# Designing a nanobody against DinB

Target, damage-inducible protein DinB from Planctomycetota: MDSITLIRETHCWMRWLTGRTLDAASALPDADFRREFPIGSGSVHGTLTHLLGAERIWMNAIHGNATAVMASTEEFPSIDSIRNGWPVIRGAWDTYLSQLTDDECSRVIMRVRDGKEVRQLVRDIVVQLPTHALYHNAQMSFMFRQMGHSLPDSSWILWRREQLAQTK

Starting nanobody, numbered sequentially along the chain: QVKLEESGGGLVQAGGSLRLSCAASGRTSSIILTGWFRQTPGKERELVAAISSRGGGTHYADSVKGRFTISRDNAKSTVYLQMNSLKPEDTAVYYCAALLKKNMKAYWGPGTQVTVSS

The two are predicted to dock like this:
Amino acid sequence: MDSITLIRETHCWMRWLTGRTLDAASALPDADFRREFPIGSGSVHGTLTHLLGAERIWMNAIHGNATAVMASTEEFPSIDSIRNGWPVIRGAWDTYLSQLTDDECSRVIMRVRDGKEVRQLVRDIVVQLPTHALYHNAQMSFMFRQMGHSLPDSSWILWRREQLAQTK
Amino acid sequence: QVKLEESGGGLVQAGGSLRLSCAASGRTSSIILTGWFRQTPGKERELVAAISSRGGGTHYADSVKGRFTISRDNAKSTVYLQMNSLKPEDTAVYYCAALLKKNMKAYWGPGTQVTVSS
Repeated sequence: MDSITLIRETHCWMRWLTGRTLDAASALPDADFRREFPIGSGSVHGTLTHLLGAERIWMNAIHGNATAVMASTEEFPSIDSIRNGWPVIRGAWDTYLSQLTDDECSRVIMRVRDGKEVRQLVRDIVVQLPTHALYHNAQMSFMFRQMGHSLPDSSWILWRREQLAQTK
Repeated sequence: QVKLEESGGGLVQAGGSLRLSCAASGRTSSIILTGWFRQTPGKERELVAAISSRGGGTHYADSVKGRFTISRDNAKSTVYLQMNSLKPEDTAVYYCAALLKKNMKAYWGPGTQVTVSS
């Protein structure tokens, strides 16, 4: 499996992982969805909004858009608003990844943070998204557990097992 | 400042074809991606196909690969969805959505009904 194929598969895994978390979040009472914890982006609401926002911010970076604004919970006030807003952003990612090449992976994105130039490779951005999603999914798993709920196991190895079973 | 209008929906028999059009007006040069989505009663909108304004990138849902084709006419600011070999399962309201460069927010059309009869 070449690196670009692996990258595409990790994004498929990320979609499966976050989709299962979205389903679980949709089943929460609204108060639990918004409940604040001393971790991550504060709540399941805030953390899902942050995940959507990260996908949008990095797509902006890929397109050279310096004026991009991080998603906020005011912009996405409900689980329905998140579920309705996320698919078009993911469509942009799917379209981009379908055309991804080794040359594009080596492209340097120049950004300014706190007055300093920051250099980031496209390859690192496309790897950042699924690893970032898993990181925050673990934080949401903590939140769910504190509220007496649970998230399904959405690990990479479980997803791979299911994919291999389907190809037989 | 982008307005989208879908057209081309209707009733068609299984195995038939339709072509949907999404005409964009306003600040159309700011569009970075246009997508077609569909929704059946009781379900959420799902991505059907998407096309970027740059690089020629396209993406299709697995359920429509090989049957549907998305394309763009930049002179008309219009995105098309050619739907061939239609199945009753393709019956849905089809929505066009655009993602704009400046704000990266989705702008949606009002939708067009596609009904595929057996």

All structures and binding changes here are computed predictions, not measurements.

## 1. L99W

Does predicted binding get worse or better with L99W? Much worse, most likely. In the starting nanobody, Leu99 of CDR3 rests against the target's Val88. With tryptophan there, the design finds no reliable placement, perhaps because the indole is too bulky for the site. The starting sequence remains the current lead.

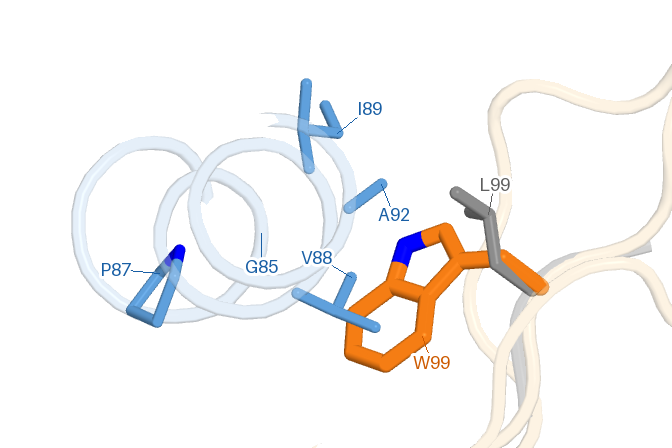
L99W overlaid on the earlier pose, with the old side chain gray, the new one orange and target residues, including Val88 and Ile89, blue. Dashes in these pictures mark polar contacts in a single prediction; only those that persist from model to model count as bonds in the text.

## 2. L33V/G55D/G57V

Would L33V/G55D/G57V disrupt binding? Yes, severe disruption is predicted. The binder's Leu33, in CDR1, lies against the target's helical Gly91, Ala92 and Thr95, while both CDR2 glycines graze the target around Gln99. The new design has no dependable pose. Valine at 33 may fall short of the helix, but any of the three substitutions could be responsible.

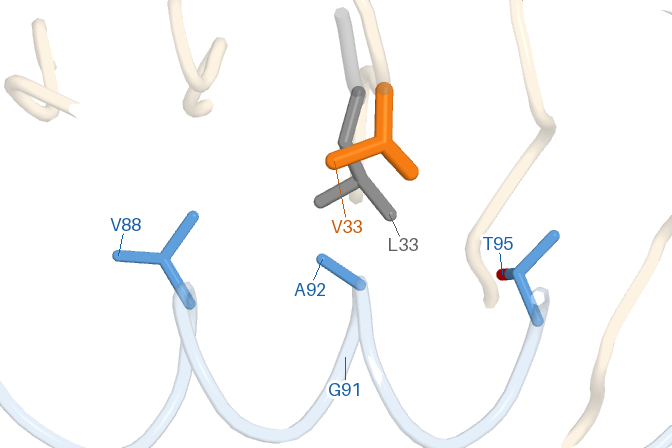
L33V beside target Val88, Gly91, Ala92 and Thr95.

## 3. G56S/L99E

Does G56S/L99E show enhanced affinity over the current lead? No, predicted affinity is greatly diminished. Beforehand, the binder's Gly56 in CDR2 only brushes target Gln99, and its Leu99 meets target Val88; afterward, no convincing complex forms. A carboxylate beside a nonpolar valine is a plausible cause, though the serine is not tested separately.

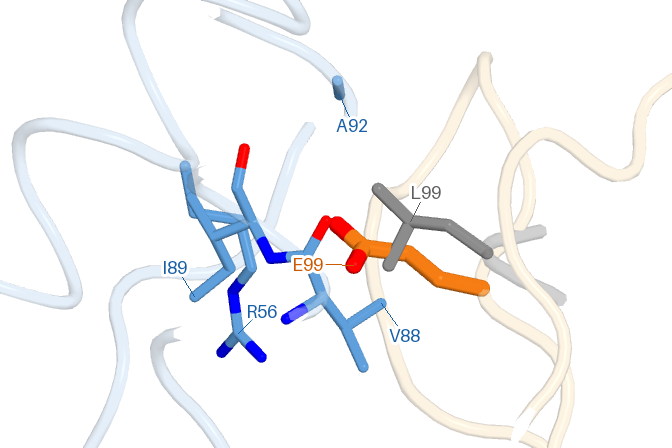
L99E with target Arg56, Val88, Ile89 and Ala92.

## 4. N103W

Is N103W harmful or helpful to the complex? Harmful, by prediction. The binder's Asn103, in CDR3, makes only glancing contact with target Arg56, yet swapping its small amide for a large aromatic leaves the pose uncertain. So light a contact does not explain the loss.

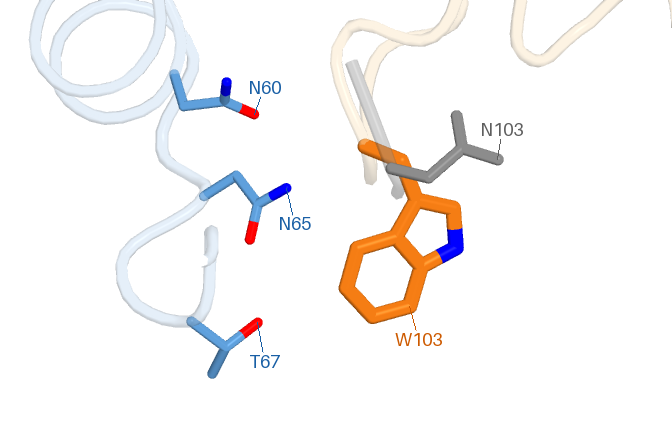
N103W near target Asn60, Asn65 and Thr67.

## 5. M104V

Does M104V help or hurt? It hurts predicted binding badly. Met104, in the binder's CDR3, nestles against Arg56, Met59 and Asn60 on a target helix. The valine design cannot be placed with confidence, suggesting that a short, branched side chain lacks the reach and flexibility this surface needs.

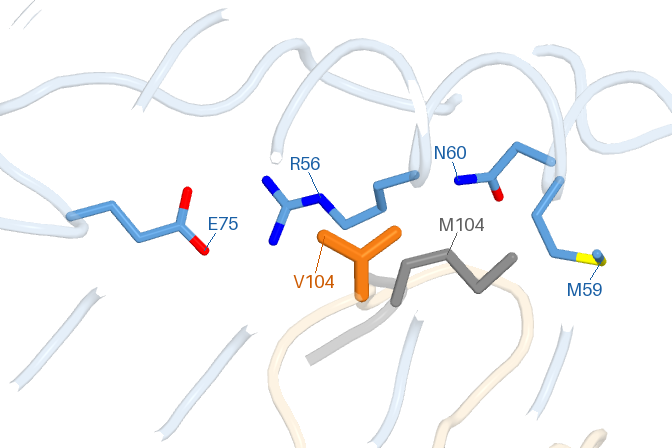
M104V overlaid on the earlier pose, with target Arg56, Met59 and Asn60.

## 6. K105R/A106S

Tighter or looser binding after K105R/A106S? Much tighter, as modelled, and this design becomes the current lead. In CDR3, Arg105 skims target Glu75 as lysine does, and now target Arg56 too. The binder's Ser106 keeps alanine's contact with target Val88.

Elsewhere, binder His59 gains packing with target Thr95 but loses its hydrogen bond to Asp94. A backbone hydrogen bond appears between binder Asn103 and target Arg56, while that between binder Lys101 and target Asn65 disappears. The binder's Glu44 also nears the target's like-charged Asp23. The interface may be settling differently, but these mixed changes do not clearly explain the gain, and neither substitution can take sole credit.

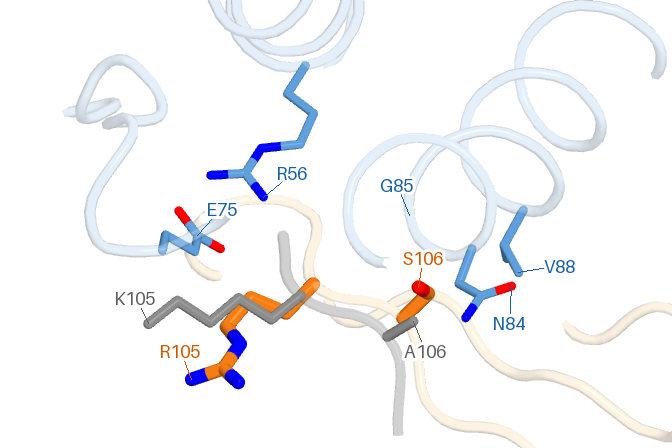
K105R/A106S with target Arg56, Glu75 and Val88.

## 7. G57A/R105A

Is binding expected to get worse or better with G57A/R105A? Worse, most likely. The binder's Ala57 meets target Gln99 more fully than glycine does, but its Ala105 has no lasting contact. Binder Leu99 and Met104 also lose their packing with target Ile89, as does binder Ser106 with target Val88. Arginine may help seat CDR3, although the paired substitutions leave that unproven.

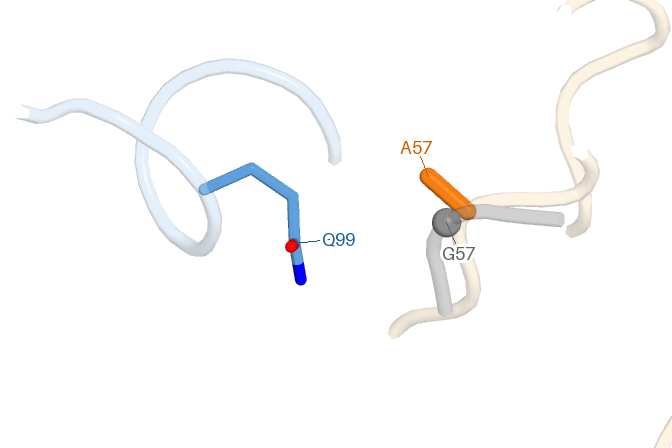
G57A beside target Gln99.

## 8. G57I

Would G57I disrupt binding? No, it enhances predicted binding and is carried into the current lead. Where the binder's Gly57 hardly reaches target Thr95 and Gln99, isoleucine lies snugly against both. This substitution stands alone, so the gain is its own, probably from covering the nonpolar portions of those side chains.

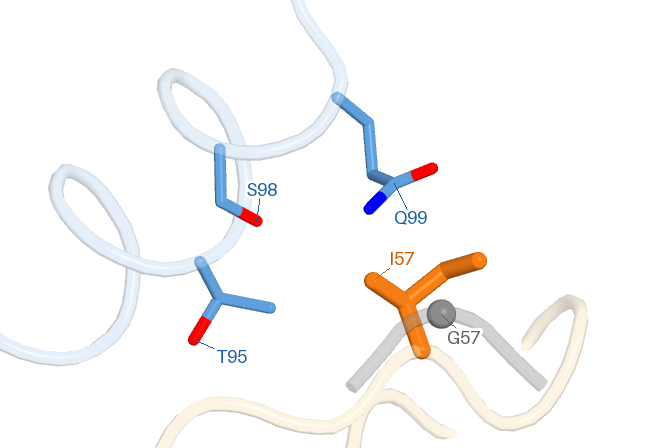
G57I with target Thr95, Ser98 and Gln99.

## 9. I32H/N103W/M104Y

Does I32H/N103W/M104Y show enhanced affinity over the current lead? No, computed affinity falls sharply. In the lead, binder Ile32 of CDR1 contacts target His63, and binder Asn103 hydrogen-bonds with target Arg56 and the Val69 backbone. The binder's Met104 fits among target Arg56, Met59, Asn60, His63 and Ile89.

The new design has no trustworthy pose. N103W is already unfavorable alone in design 4, and adjacent aromatics may crowd the loop, but the loss cannot be apportioned.

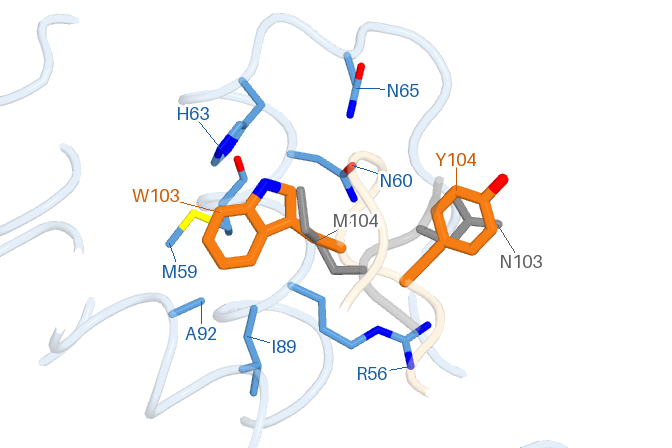
N103W/M104Y overlaid on the earlier pose, with target Arg56, Met59, Asn60 and His63.

## 10. M104F

Is M104F harmful or helpful to the complex? Very harmful, according to the prediction. Phenylalanine retains methionine's contacts with target Arg56, Met59, Asn60 and His63, but misses Ile89. Binder Leu99 also loses target Ile89, and binder Ile32 loses target His63. The rigid ring may prop its neighbors away from the surface. Together with M104V, this suggests that shape matters here as well as hydrophobicity.

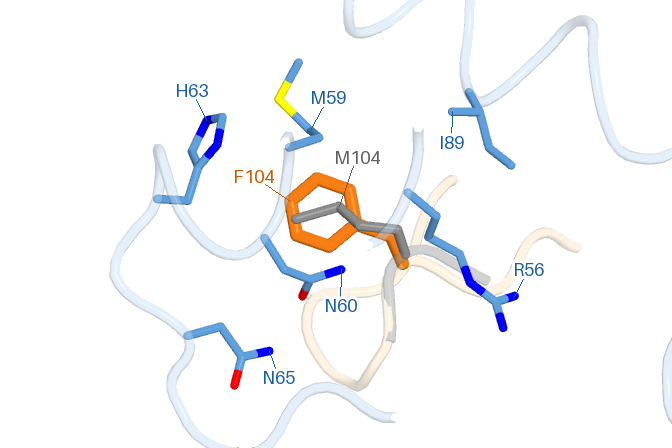
M104F among target Arg56, Met59, Asn60, His63 and Ile89.

## 11. I32L/S52T/K102E

Does I32L/S52T/K102E help or hurt? It helps predicted binding, and all three substitutions join the current lead. Binder Leu32 preserves the contact with target His63, and Thr52 in CDR2, like serine, only grazes target Thr95. In CDR3, where Lys102 has no stable partner, Glu102 forms backbone hydrogen bonds with the target loop at Thr67 and Ala68.

These may outweigh the loss of binder Asn103's hydrogen bonds and of binder Ile57's packing with target Thr95. Because the new bonds involve backbone, they do not establish a need for negative charge, and no substitution is isolated.

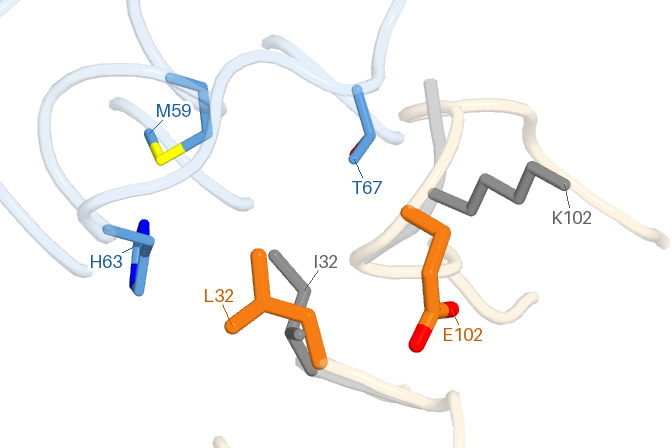
I32L/K102E with target Met59, His63 and Thr67.

## 12. E102M/R105Y/S106T

Tighter or looser binding after E102M/R105Y/S106T? Far looser, by prediction. In the current lead, Glu102 holds the target loop, Ser106 sits against target Val88, and Arg105 forms a salt bridge with target Glu75 despite the target's positive Arg56 nearby. The substituted design finds no settled position. Tyrosine cannot supply that salt bridge, which may contribute alongside the other two substitutions.

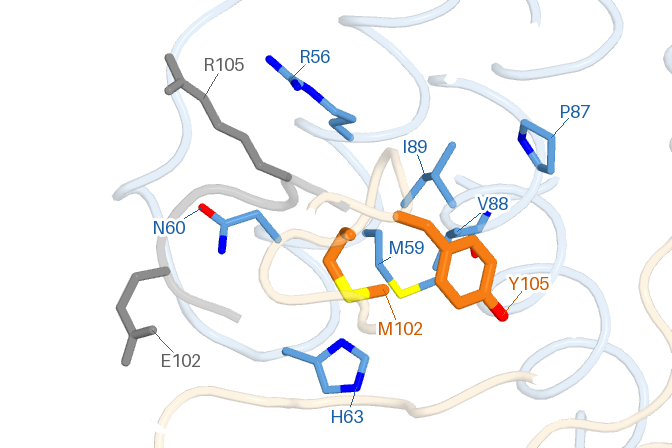
E102M/R105Y overlaid on the earlier pose, with target Arg56, Asn60, His63 and Val88.

## 13. L99R

Does modelled binding get worse or better with L99R? Much worse, most likely. The lead's Leu99 lies against target Val88 and Ile89, whereas the arginine design yields no reliable complex. A long, charged side chain probably suits this hydrophobic patch poorly.

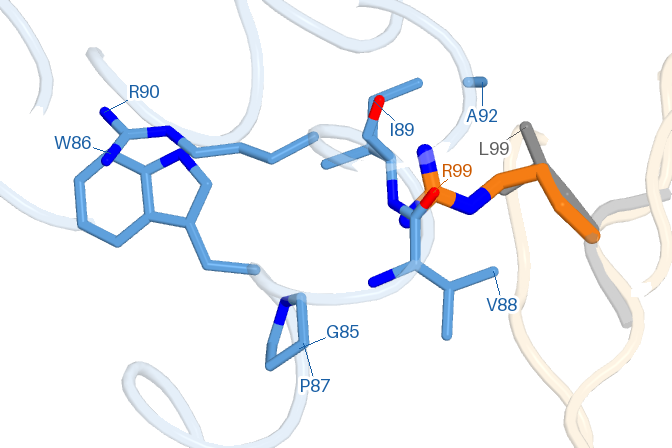
L99R overlaid on the earlier pose, with target Val88, Ile89 and Ala92.

## 14. L99W/K101H

Would L99W/K101H disrupt binding? Yes, predicted binding is heavily disrupted. The design replaces both the leucine facing target Val88 and Ile89 and the CDR3 lysine that makes a backbone hydrogen bond to target Asn60, and its placement is unresolved. Design 1 suggests that tryptophan could account for this alone, so histidine's effect remains unknown.

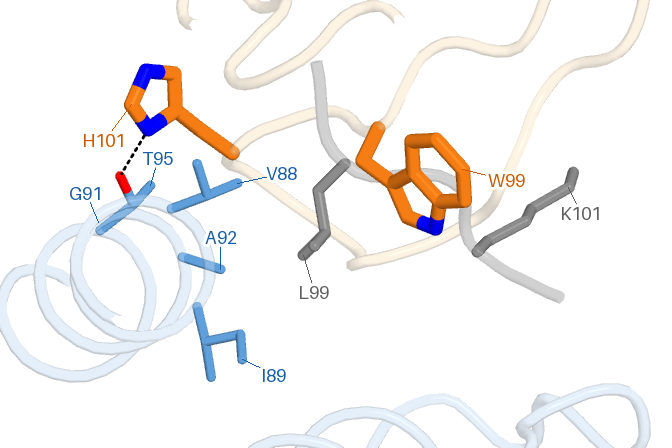
L99W/K101H with target Val88, Ile89, Ala92 and Thr95.

## 15. L32W

Does L32W show enhanced affinity over the current lead? No, expected affinity is diminished. Tryptophan keeps leucine's packing with target His63, hydrogen-bonds to it, and reaches target Met59 and Ala92. Binder Arg45 now meets target Asn84, and binder Glu102 and Asn103 gain backbone hydrogen bonds to target Asn65 and Asn60, respectively.

However, the binder's Leu99, Glu102 and Ser106 lose their respective contacts with target Ile89, Thr67 and Val88. The larger ring may shift CDR3, trading valuable contacts for less useful ones.

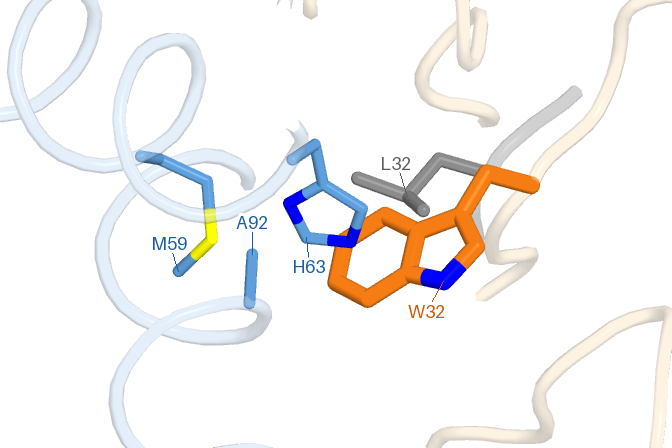
L32W with target Met59, His63 and Ala92.

## The final design and what DinB favors

Design 11 is the best overall. It carries I32L/S52T/G57I/K102E/K105R/A106S, has a confidently modelled interface, and is predicted to bind far better than the start.

Final sequence: QVKLEESGGGLVQAGGSLRLSCAASGRTSSILLTGWFRQTPGKERELVAAITSRGGITHYADSVKGRFTISRDNAKSTVYLQMNSLKPEDTAVYYCAALLKENMRSYWGPGTQVTVSS

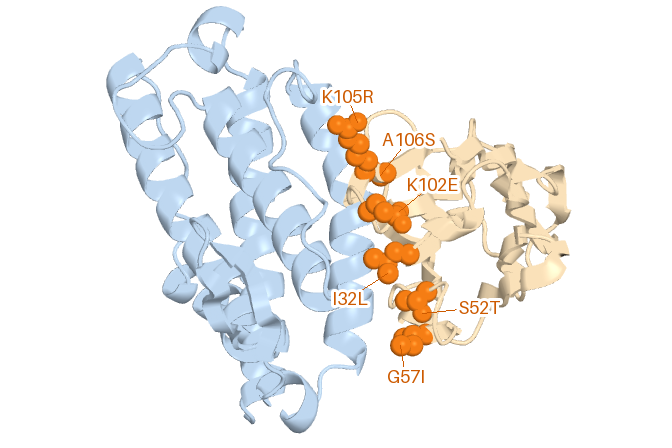
The final complex, with the target pale blue, the binder pale orange and side chains that differ from the start as orange spheres.

The predictions favor a binder that covers the target's Pro87, Val88 and Ile89 using Ala97, Leu99 and Ser106 of CDR3 and the framework aromatics Phe37 and Trp108. Medium-sized nonpolar side chains fit best among those tried: binder Leu99 on that patch, flexible binder Met104 against target Arg56, Met59 and Asn60, and binder Ile57 against target Gln99. The binder's aliphatic Leu32 and Leu33 extend the packing to target His63, Ala92 and Thr95.

Polar support comes from backbone hydrogen bonds at binder positions 101 and 102, and from salt bridges joining binder Arg105 and Glu44 to target Glu75 and Arg83, though none is tested alone. On the binder, the predictions argue against charge or extra bulk at 99, valine or aromatics at 104, and tryptophan at 32 or 103. They favor keeping CDR3 seated on target Val88 and Ile89 over adding contacts at its expense.